# Substitutions in a minibinder against an EthD domain-containing protein

A tryptophan on a β-strand was the most distinctive residue of this site, which spanned strands, helices and loops of the target, an EthD domain-containing protein. The binder was a 63-residue helical minibinder. However plausible they look, all the structures and binding effects described here were computed, not measured.

Target sequence: MIKVVWFLKRAEGLPLAEFREWWLGHAQDVLNSQQAHLSGYVVNIRADDDDSAPGATSDDCEWDGIAEQWFADRAAFEAAYSNPSSATRADTLAHTSRFSRLVVDETRLR

Starting binder sequence: GIDADKIVKEAFKENNFNTSKEDKKDVFKKVKEWVEKNEGKGVKLKDVKDKIKEELVDYVETP

Predicted structure:
Amino acid sequence: MIKVVWFLKRAEGLPLAEFREWWLGHAQDVLNSQQAHLSGYVVNIRADDDDSAPGATSDDCEWDGIAEQWFADRAAFEAAYSNPSSATRADTLAHTSRFSRLVVDETRLR
Amino acid sequence: GIDADKIVKEAFKENNFNTSKEDKKDVFKKVKEWVEKNEGKGVKLKDVKDKIKEELVDYVETP
């Protein structure tokens, strides 16, 4: 099992609600294109009323959410990313100010 | 004119897109040349950030 985590921050000037709407549509496109390779897929988007950090604003946190993907093995992971769409990449870049990827070892404690 | 090196460096400061160091250098060079060619046209930091995104399309893996 290979687990990948994507971290995303919304584009400058893009309201969080609009970013959420975009990301949910984008996530459906990712699901449609990678379904054959994905073993699991979860998207976690910053809540509209998130005030969990004292003195923080919605812009104080480095990220607005994470996407989690599971692949059965490395071949499935590589296959999922072997044929990227230029239009999808441009669309993602237009709606984000940053993103990063981490391949992780998942430990389920509950 | 504009100090193209400084404005492009500033635009990349928050650029944490999933790309290699070599690809970032290539994008930096292309964007710097673009800034230099557009000197005197009111190029702003936001325009440079947008240009970086435009040049990254073929280099990045995206979520």
């Amino acid at each position: 099992m290979i687990k990948v985590v994507w971290f995303l921050k919304r584009a400058e000037g893009l309201p969080l609600a609009e970013f959420r709407e975009w990301w949910l549509g984008h996530a459906q496109d990712v699901l449609n294109s990678q379904q054959a390779h994905l073993s699991g897929y979860v998207v976690n988007i910053r809540a509209d009323d998130d005030d969990s950090a004292p003195g923080a604003t919605s812009d104080d946190c480095e990220w607005d959410g994470i996407a989690e993907q599971w692949f059965a093995d490395r071949a499935a992971f590589e296959a999922a990313y072997s044929n990227p769409s230029s239009a999808t990449r441009a669309d993602t870049l237009a709606h984000t100010s940053r993103f990063s990827r981490l391949v992780v070892d998942e430990t389920r404690l509950r | 004119g504009i100090d193209a090196d400084k404005i492009v460096k500033e635009a990349f400061k928050e650029n944490n897109f999933n790309t290699s160091k070599e690809d970032k250098k290539d994008v930096f060079k292309k964007v710097k040349e673009w800034v230099e060619k557009n000197e005197g046209k009111g190029v702003k930091l936001k325009d440079v950030k947008d240009k970086i995104k435009e040049e990254l399309v073929d280099y990045v893996e995206t979520p």

Each variant was made from the best design so far, called the baseline, and compared with it. Substitutions were always in the binder. The starting design could not be placed on the target with confidence, so its contacts were unknown.

## Phe17→Ile and Val60→Trp

The first variant swapped an aromatic ring for a branched side chain in one loop and put a bulky indole in the C-terminal tail. Neither original residue had known contacts. In the prediction, the pair seemed to hurt. No reliable binding mode emerged, leaving no way to explain the loss or assign it to either substitution.

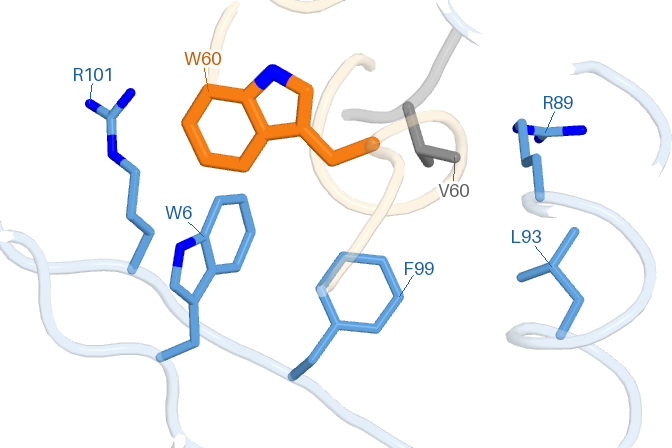
Val60→Trp, with the old side chain in gray, the new one in orange, and target residues including Trp6, Arg89 and Phe99 in blue. Only one of the repeated predictions is pictured each time, with dashes for its possible hydrogen bonds; the description keeps to bonds found in a majority of the models.

## Pro63→Trp

The binder's terminal proline, also without known partners, became tryptophan. This variant was predicted to bind less avidly than the baseline. Its placement remained uncertain, so poor accommodation of the larger ring was only a guess.

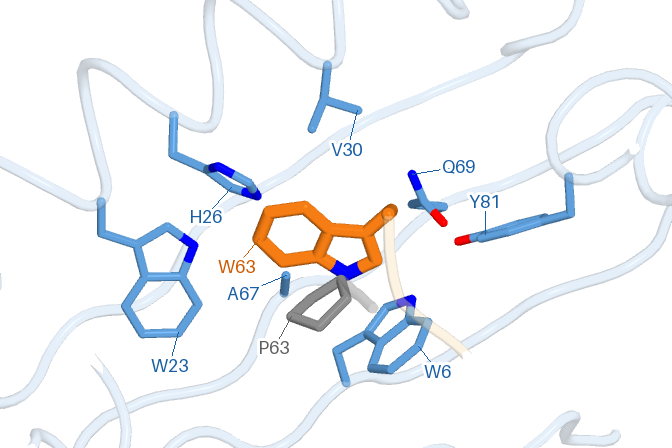
Pro63→Trp beside target residues including Trp6, Trp23, His26 and Tyr81.

## Lys53→Glu

This substitution reversed a charge in the binder's third helix, where Lys53 had no established contacts. When binding was modelled, the variant bound less strongly than the baseline. It yielded no dependable complex, although the result hinted that negative charge was unwelcome here.

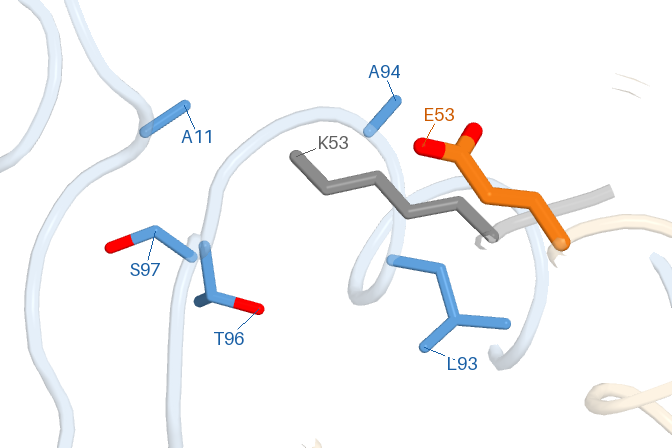
Lys53→Glu near the target's Leu93, Ala94 and Thr96.

## Phe17→His

Loop residue Phe17, its contacts still unknown, was exchanged for a smaller, polar aromatic residue. With histidine in the binder, predicted affinity held about level, and the starting design remained the baseline.

This variant did, however, take up a defined position. His17 lay against the target's Leu93, Ser97, Arg98 and Phe99 and hydrogen-bonded to Thr96, including its backbone. An imidazole can both pack and hydrogen-bond, but the cost of removing its water may have offset the benefit.

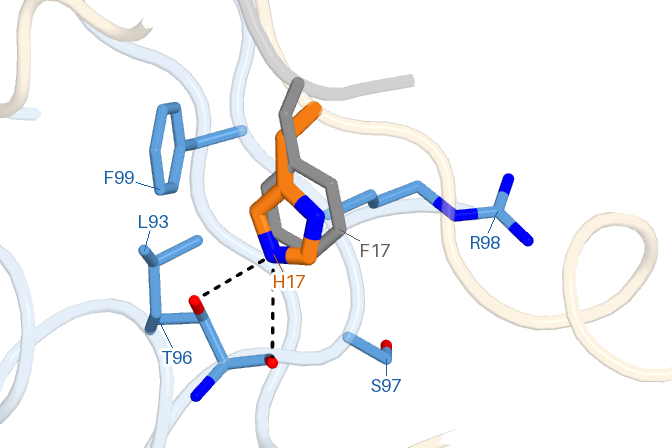
Phe17→His with the target's Leu93 and Thr96 through Phe99.

## Phe17→Leu and Glu61→Phe

Here loop position 17 became aliphatic, and an acid in the tail became aromatic. Neither had assignable contacts in the baseline. Together the substitutions seemed to weaken predicted binding. Without a trustworthy complex, the cause stayed open, and either could have been responsible.

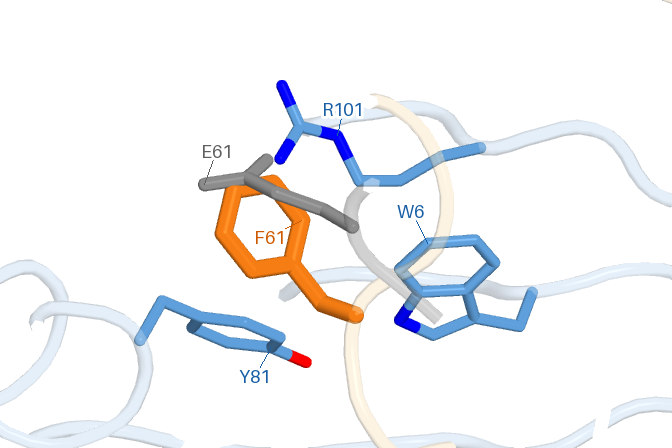
Glu61→Phe with the target's Trp6, Tyr81 and Arg101.

## Asn16→Ser

Asn16, in the loop after the first helix and without defined partners, was shortened to serine. The variant was expected to bind more avidly than the baseline, and it became the new baseline.

The binder now settled into a credible position, with Ser16 against the target's Arg98. Serine may have let the loop lie more comfortably along that target strand, though there was no reliable view of the asparagine for comparison.

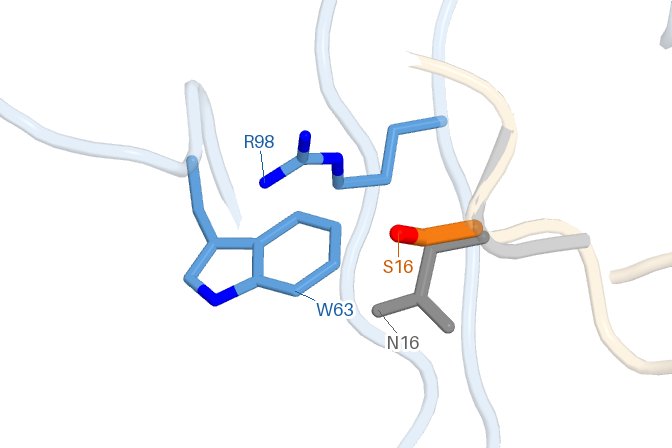
Asn16→Ser with the target's Trp63 and Arg98.

## Lys53→Phe

In the new baseline, the binder's Lys53 hydrogen-bonded to the backbone of the target's Leu93 and Thr96 and rested against Leu93. It was replaced with phenylalanine. As modelled, the variant bound far less strongly.

It also lost its defined position. Carbonyls near the end of a helix often lack hydrogen-bond partners, and lysine probably served such groups on the target. A phenyl ring could not.

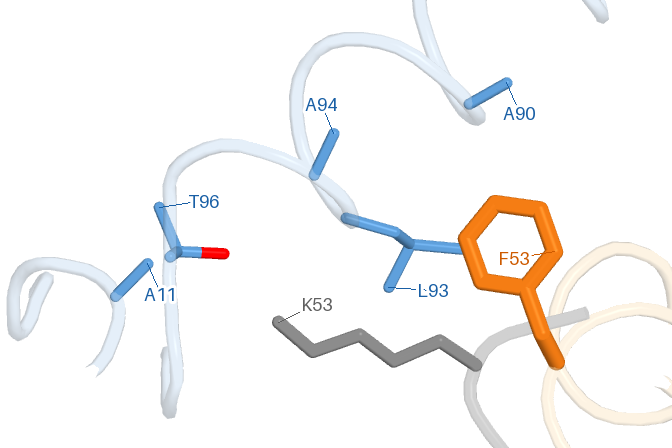
Lys53→Phe among target residues including Ala90, Leu93 and Thr96.

## Asn15→Leu and Glu61→Asp

Loop residue Asn15, which made no lasting contact, became leucine. Tail residue Glu61, salt-bridged to the target's Arg101, became aspartate. With both in the binder, predicted affinity rose sharply, and both were carried forward.

Leu15 packed against the target's Ser97. Asp61 kept the bridge to Arg101, added one to the target's Arg89, and nestled against Trp6, Tyr81 and Arg101. Meanwhile, the binder's Asn18 lost touch with the target's Trp6. The shorter acid appeared to fit well between the arginines, but leucine also added contact, so the gain could not be credited to either alone.

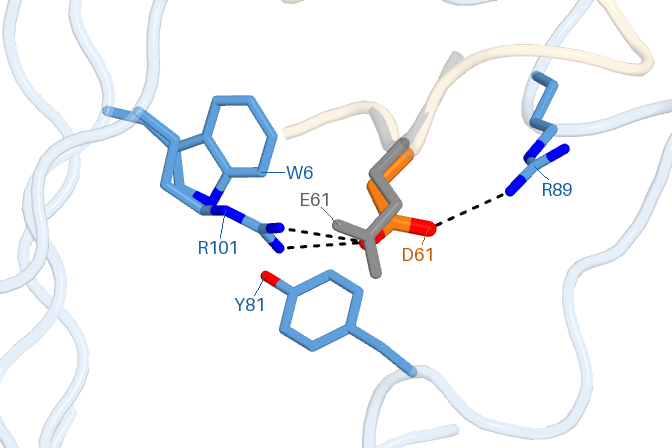
Glu61→Asp with the target's Trp6, Tyr81, Arg89 and Arg101.

## Lys53→Arg

Lys53, still touching the target's Leu93 and bonded to the backbone of Leu93 and Thr96, became arginine. The substitution seemed to help predicted binding and joined the baseline.

Arg53 kept the same partners, while the binder's Asn18 regained contact with the target's Trp6 and picked up Arg101. The broad guanidinium group may have met the carbonyls with better geometry and adjusted how the binder sat, although the local contacts alone did not explain the gain.

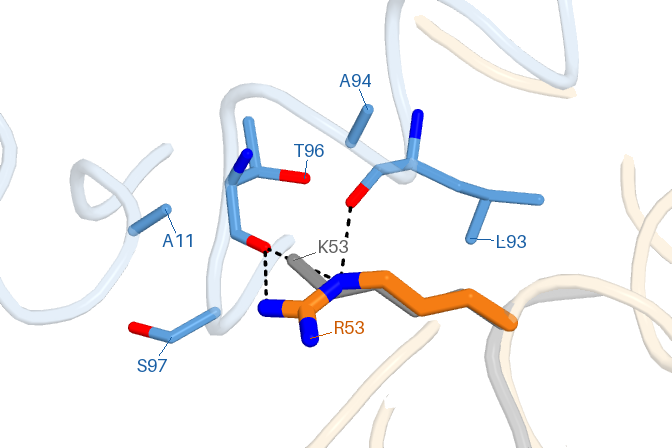
Lys53→Arg near the target's Leu93, Thr96 and Ser97.

## Asp61→Ser

Serine replaced the binder's Asp61, which bridged the target's Arg89 and Arg101 and packed against Trp6 and Tyr81. This variant was predicted to bind less avidly than the baseline.

Ser61 only grazed the target's Trp6, Phe99 and Arg101, and the salt bridges were gone. The binder also lost the contact from its Asn18 to Arg101 and the hydrogen bond from its Val60 backbone to Arg89. The carboxylate had probably helped hold those arginines where other binder residues could reach them.

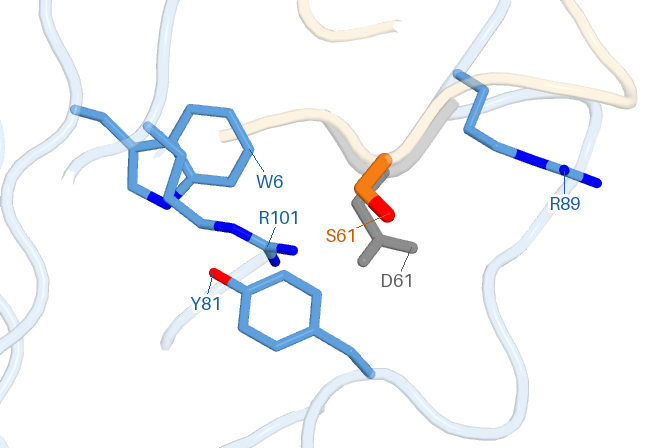
Asp61→Ser beside the target's Trp6, Tyr81, Arg89 and Arg101.

## Asp61→Ala

The same aspartate, with its arginine and aromatic partners on the target, was next trimmed to alanine. Computed binding was much weaker than the baseline's, and the binder could no longer be placed reliably. Alanine offered neither charge nor a hydroxyl, which may be why it fared worse than serine.

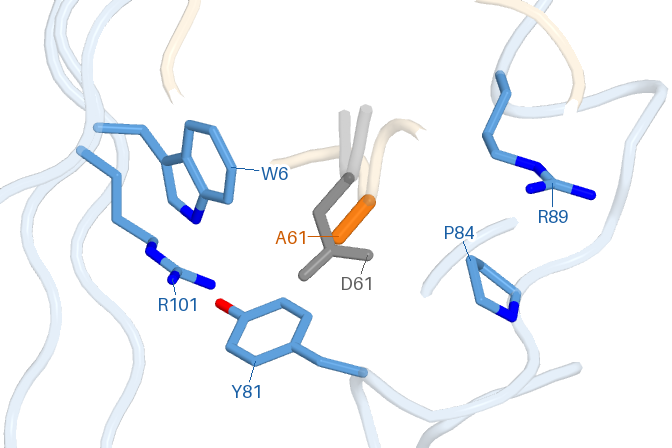
Asp61→Ala with target residues including Tyr81, Arg89 and Arg101.

## Phe17→Tyr

The binder's Phe17 lay against the target's Leu93 and the stretch from Thr96 to Phe99. When tyrosine went in, predicted affinity stayed about the same, so phenylalanine was retained.

Tyr17 preserved that packing and added hydrogen bonds to the backbone of Leu93 and Thr96. As with histidine, the new bonds may only have repaid those given up to water.

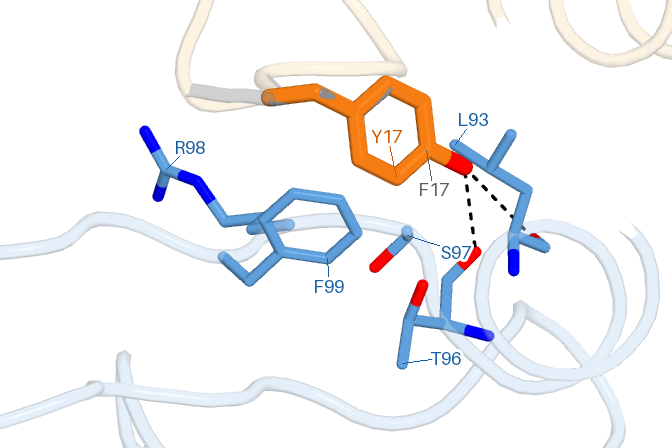
Phe17→Tyr alongside the target's Leu93 and Thr96 through Phe99.

## Thr62→Ile

Tail residue Thr62, which sat against the target's Arg89, Thr92 and Phe99, became isoleucine. The substitution seemed to hurt predicted binding badly, and no convincing complex remained. Both side chains are β-branched, so the added bulk or the missing hydroxyl was the likely problem, but the contacts could not show which.

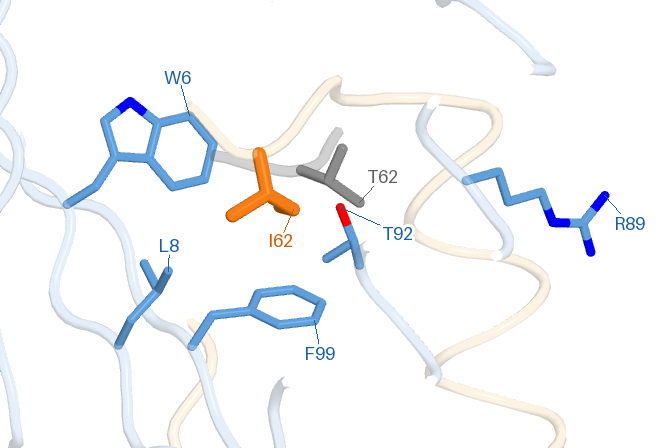
Thr62→Ile among target residues including Arg89, Thr92 and Phe99.

## Arg53→Leu

Leucine replaced the binder's Arg53, which touched the target's Leu93 and hydrogen-bonded to the backbone there and at Thr96. The variant was expected to bind far less avidly than the baseline, and its placement became uncertain. Together with the phenylalanine result, this suggested that hydrophobic contact could not stand in for a long, positively charged hydrogen-bond donor.

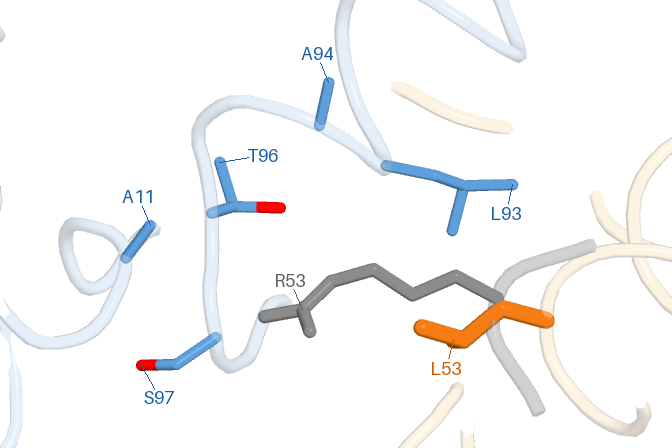
Arg53→Leu near the target's Leu93, Ala94 and Thr96.

## Ser16→Glu

The binder's Ser16 touched the target's Arg98 and by now formed backbone-to-backbone hydrogen bonds with Ser97 and Phe99. It was changed to glutamate. As modelled, the variant bound about as strongly as the baseline, and serine stayed.

Glu16 made the same contacts without forming a salt bridge to Arg98, while the binder's Asn18 lost contact with the target's Arg101. This position probably worked mainly through its backbone. Since glutamate was tolerated, serine's earlier advantage over asparagine may have reflected backbone preference more than size.

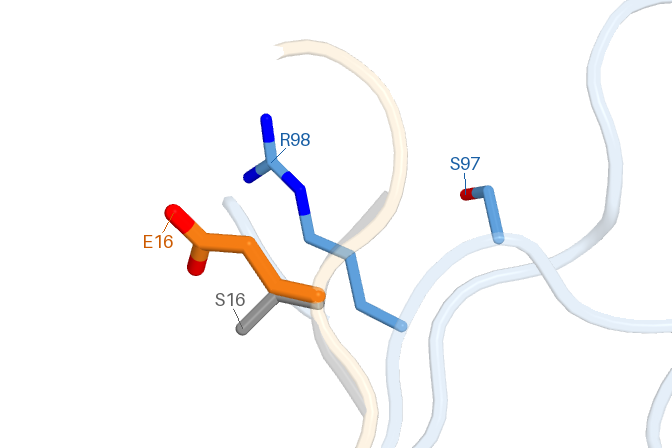
Ser16→Glu with the target's Ser97 and Arg98.

## Phe17→His and Arg53→Lys

This variant put histidine at binder position 17 and restored lysine at 53. Both outgoing residues contacted the target's Leu93 and Thr96, and Phe17 also covered Ser97 through Phe99. With the pair in place, predicted affinity fell steeply.

His17 kept most of the packing and hydrogen-bonded to Thr96, and Lys53 kept arginine's partners. The binder's Asn18, however, lost contact with the target's Trp6 and Arg101. Undoing the favorable arginine plausibly contributed, but histidine had been neutral only in a different background, and the contacts did not fully explain so large a drop.

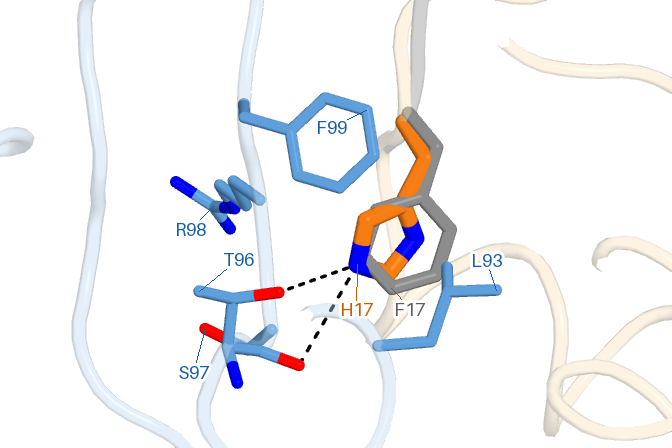
Phe17→His beside the target's Leu93 and Thr96 through Phe99.

## Glu14→Pro and Phe17→His

Glu14, at the end of the binder's first helix, sat near the like-charged Glu12 of the target. It became proline, while Phe17, on the target patch around Leu93 and Phe99, again became histidine. The combination seemed to do considerable harm to predicted binding.

No dependable binding mode remained. Proline removed a possible repulsion but may have distorted the entry to the binding loop. Histidine could also have contributed, and their effects were not separable.

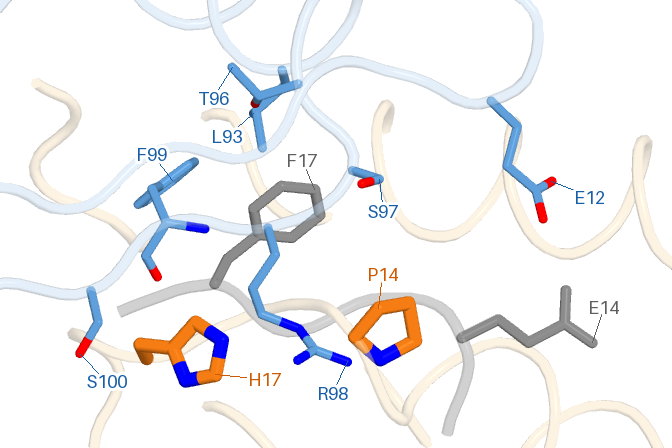
Glu14→Pro and Phe17→His with target residues including Glu12, Leu93 and Phe99.

## Leu56→Glu

Leu56, in the binder's third helix, leaned on the target's Leu93 and was replaced with glutamate. The variant was predicted to bind less avidly than the baseline.

Glu56 hardly reached Leu93, and the binder's Asp61 lost its salt bridge to the target's Arg89. New contacts, from the binder's Val57 to Leu93 and from its Lys13 backbone to the target's Arg98, did not compensate. A charge beside a hydrophobic side chain probably nudged the binder into a poorer fit.

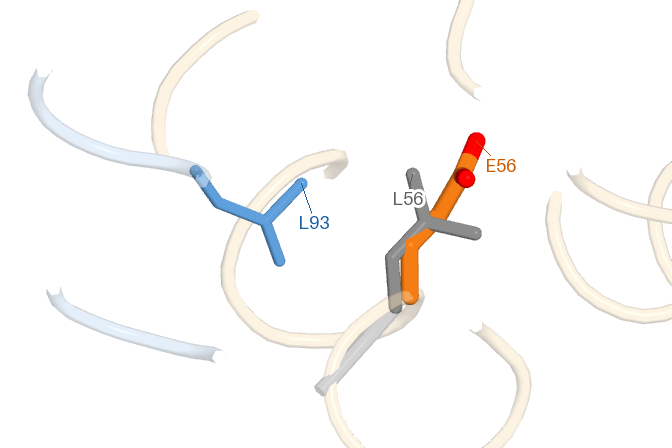
Leu56→Glu with the target's Leu93.

## The best design

The best design carried Asn15→Leu, Asn16→Ser, Lys53→Arg and Glu61→Asp. It was predicted to bind far better than the start, with a confidently modelled interface.

Final binder sequence: GIDADKIVKEAFKELSFNTSKEDKKDVFKKVKEWVEKNEGKGVKLKDVKDKIREELVDYVDTP

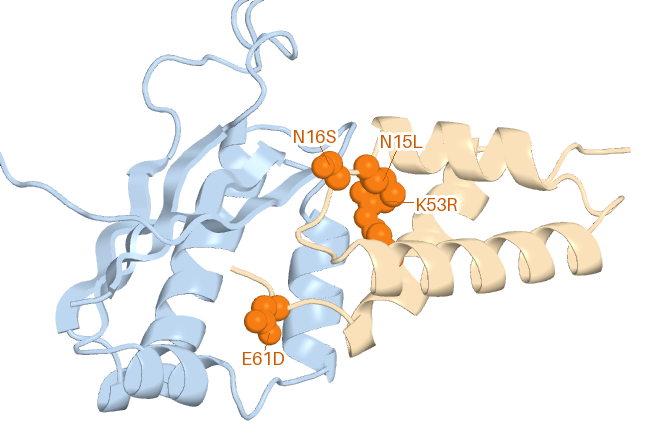
The whole final complex, with the target in pale blue, the binder in pale orange, and side chains that differ from the start as orange spheres.

## What this target wanted from a binder

The predictions favored a binder loop, residues 15 to 18, that paired its backbone with the target strand from Ser97 to Arg101. Serine or glutamate suited position 16, and phenylalanine or tyrosine suited 17, where extra hydrogen bonds brought no clear gain. Leucine at 15 was supported only in combination with Asp61.

In the binder's third helix, they favored a long, positively charged donor at 53, preferably arginine, for the backbone of the target's Leu93 and Thr96. Beside it, hydrophobic Leu56 covered the target's Leu93. The binder's Lys49 also formed a salt bridge with the target's Glu12, though it was never varied.

In the tail, they favored aspartate at 61 between the target's Arg89 and Arg101, followed by compact threonine and proline. The binder's Pro63 rested against the target's Trp6, Leu8, Thr92 and Phe99, with a backbone hydrogen bond to His26.

The predictions argued against hydrophobic or acidic residues at binder position 53, an acid at 56, loss of the charge at 61, and the bulkier replacements tried at 62 and 63. Proline at 14, aliphatic residues at 17 and tryptophan at 60 were suspect too, as was histidine at 17 in the improved binder, but each lost ground only alongside another substitution.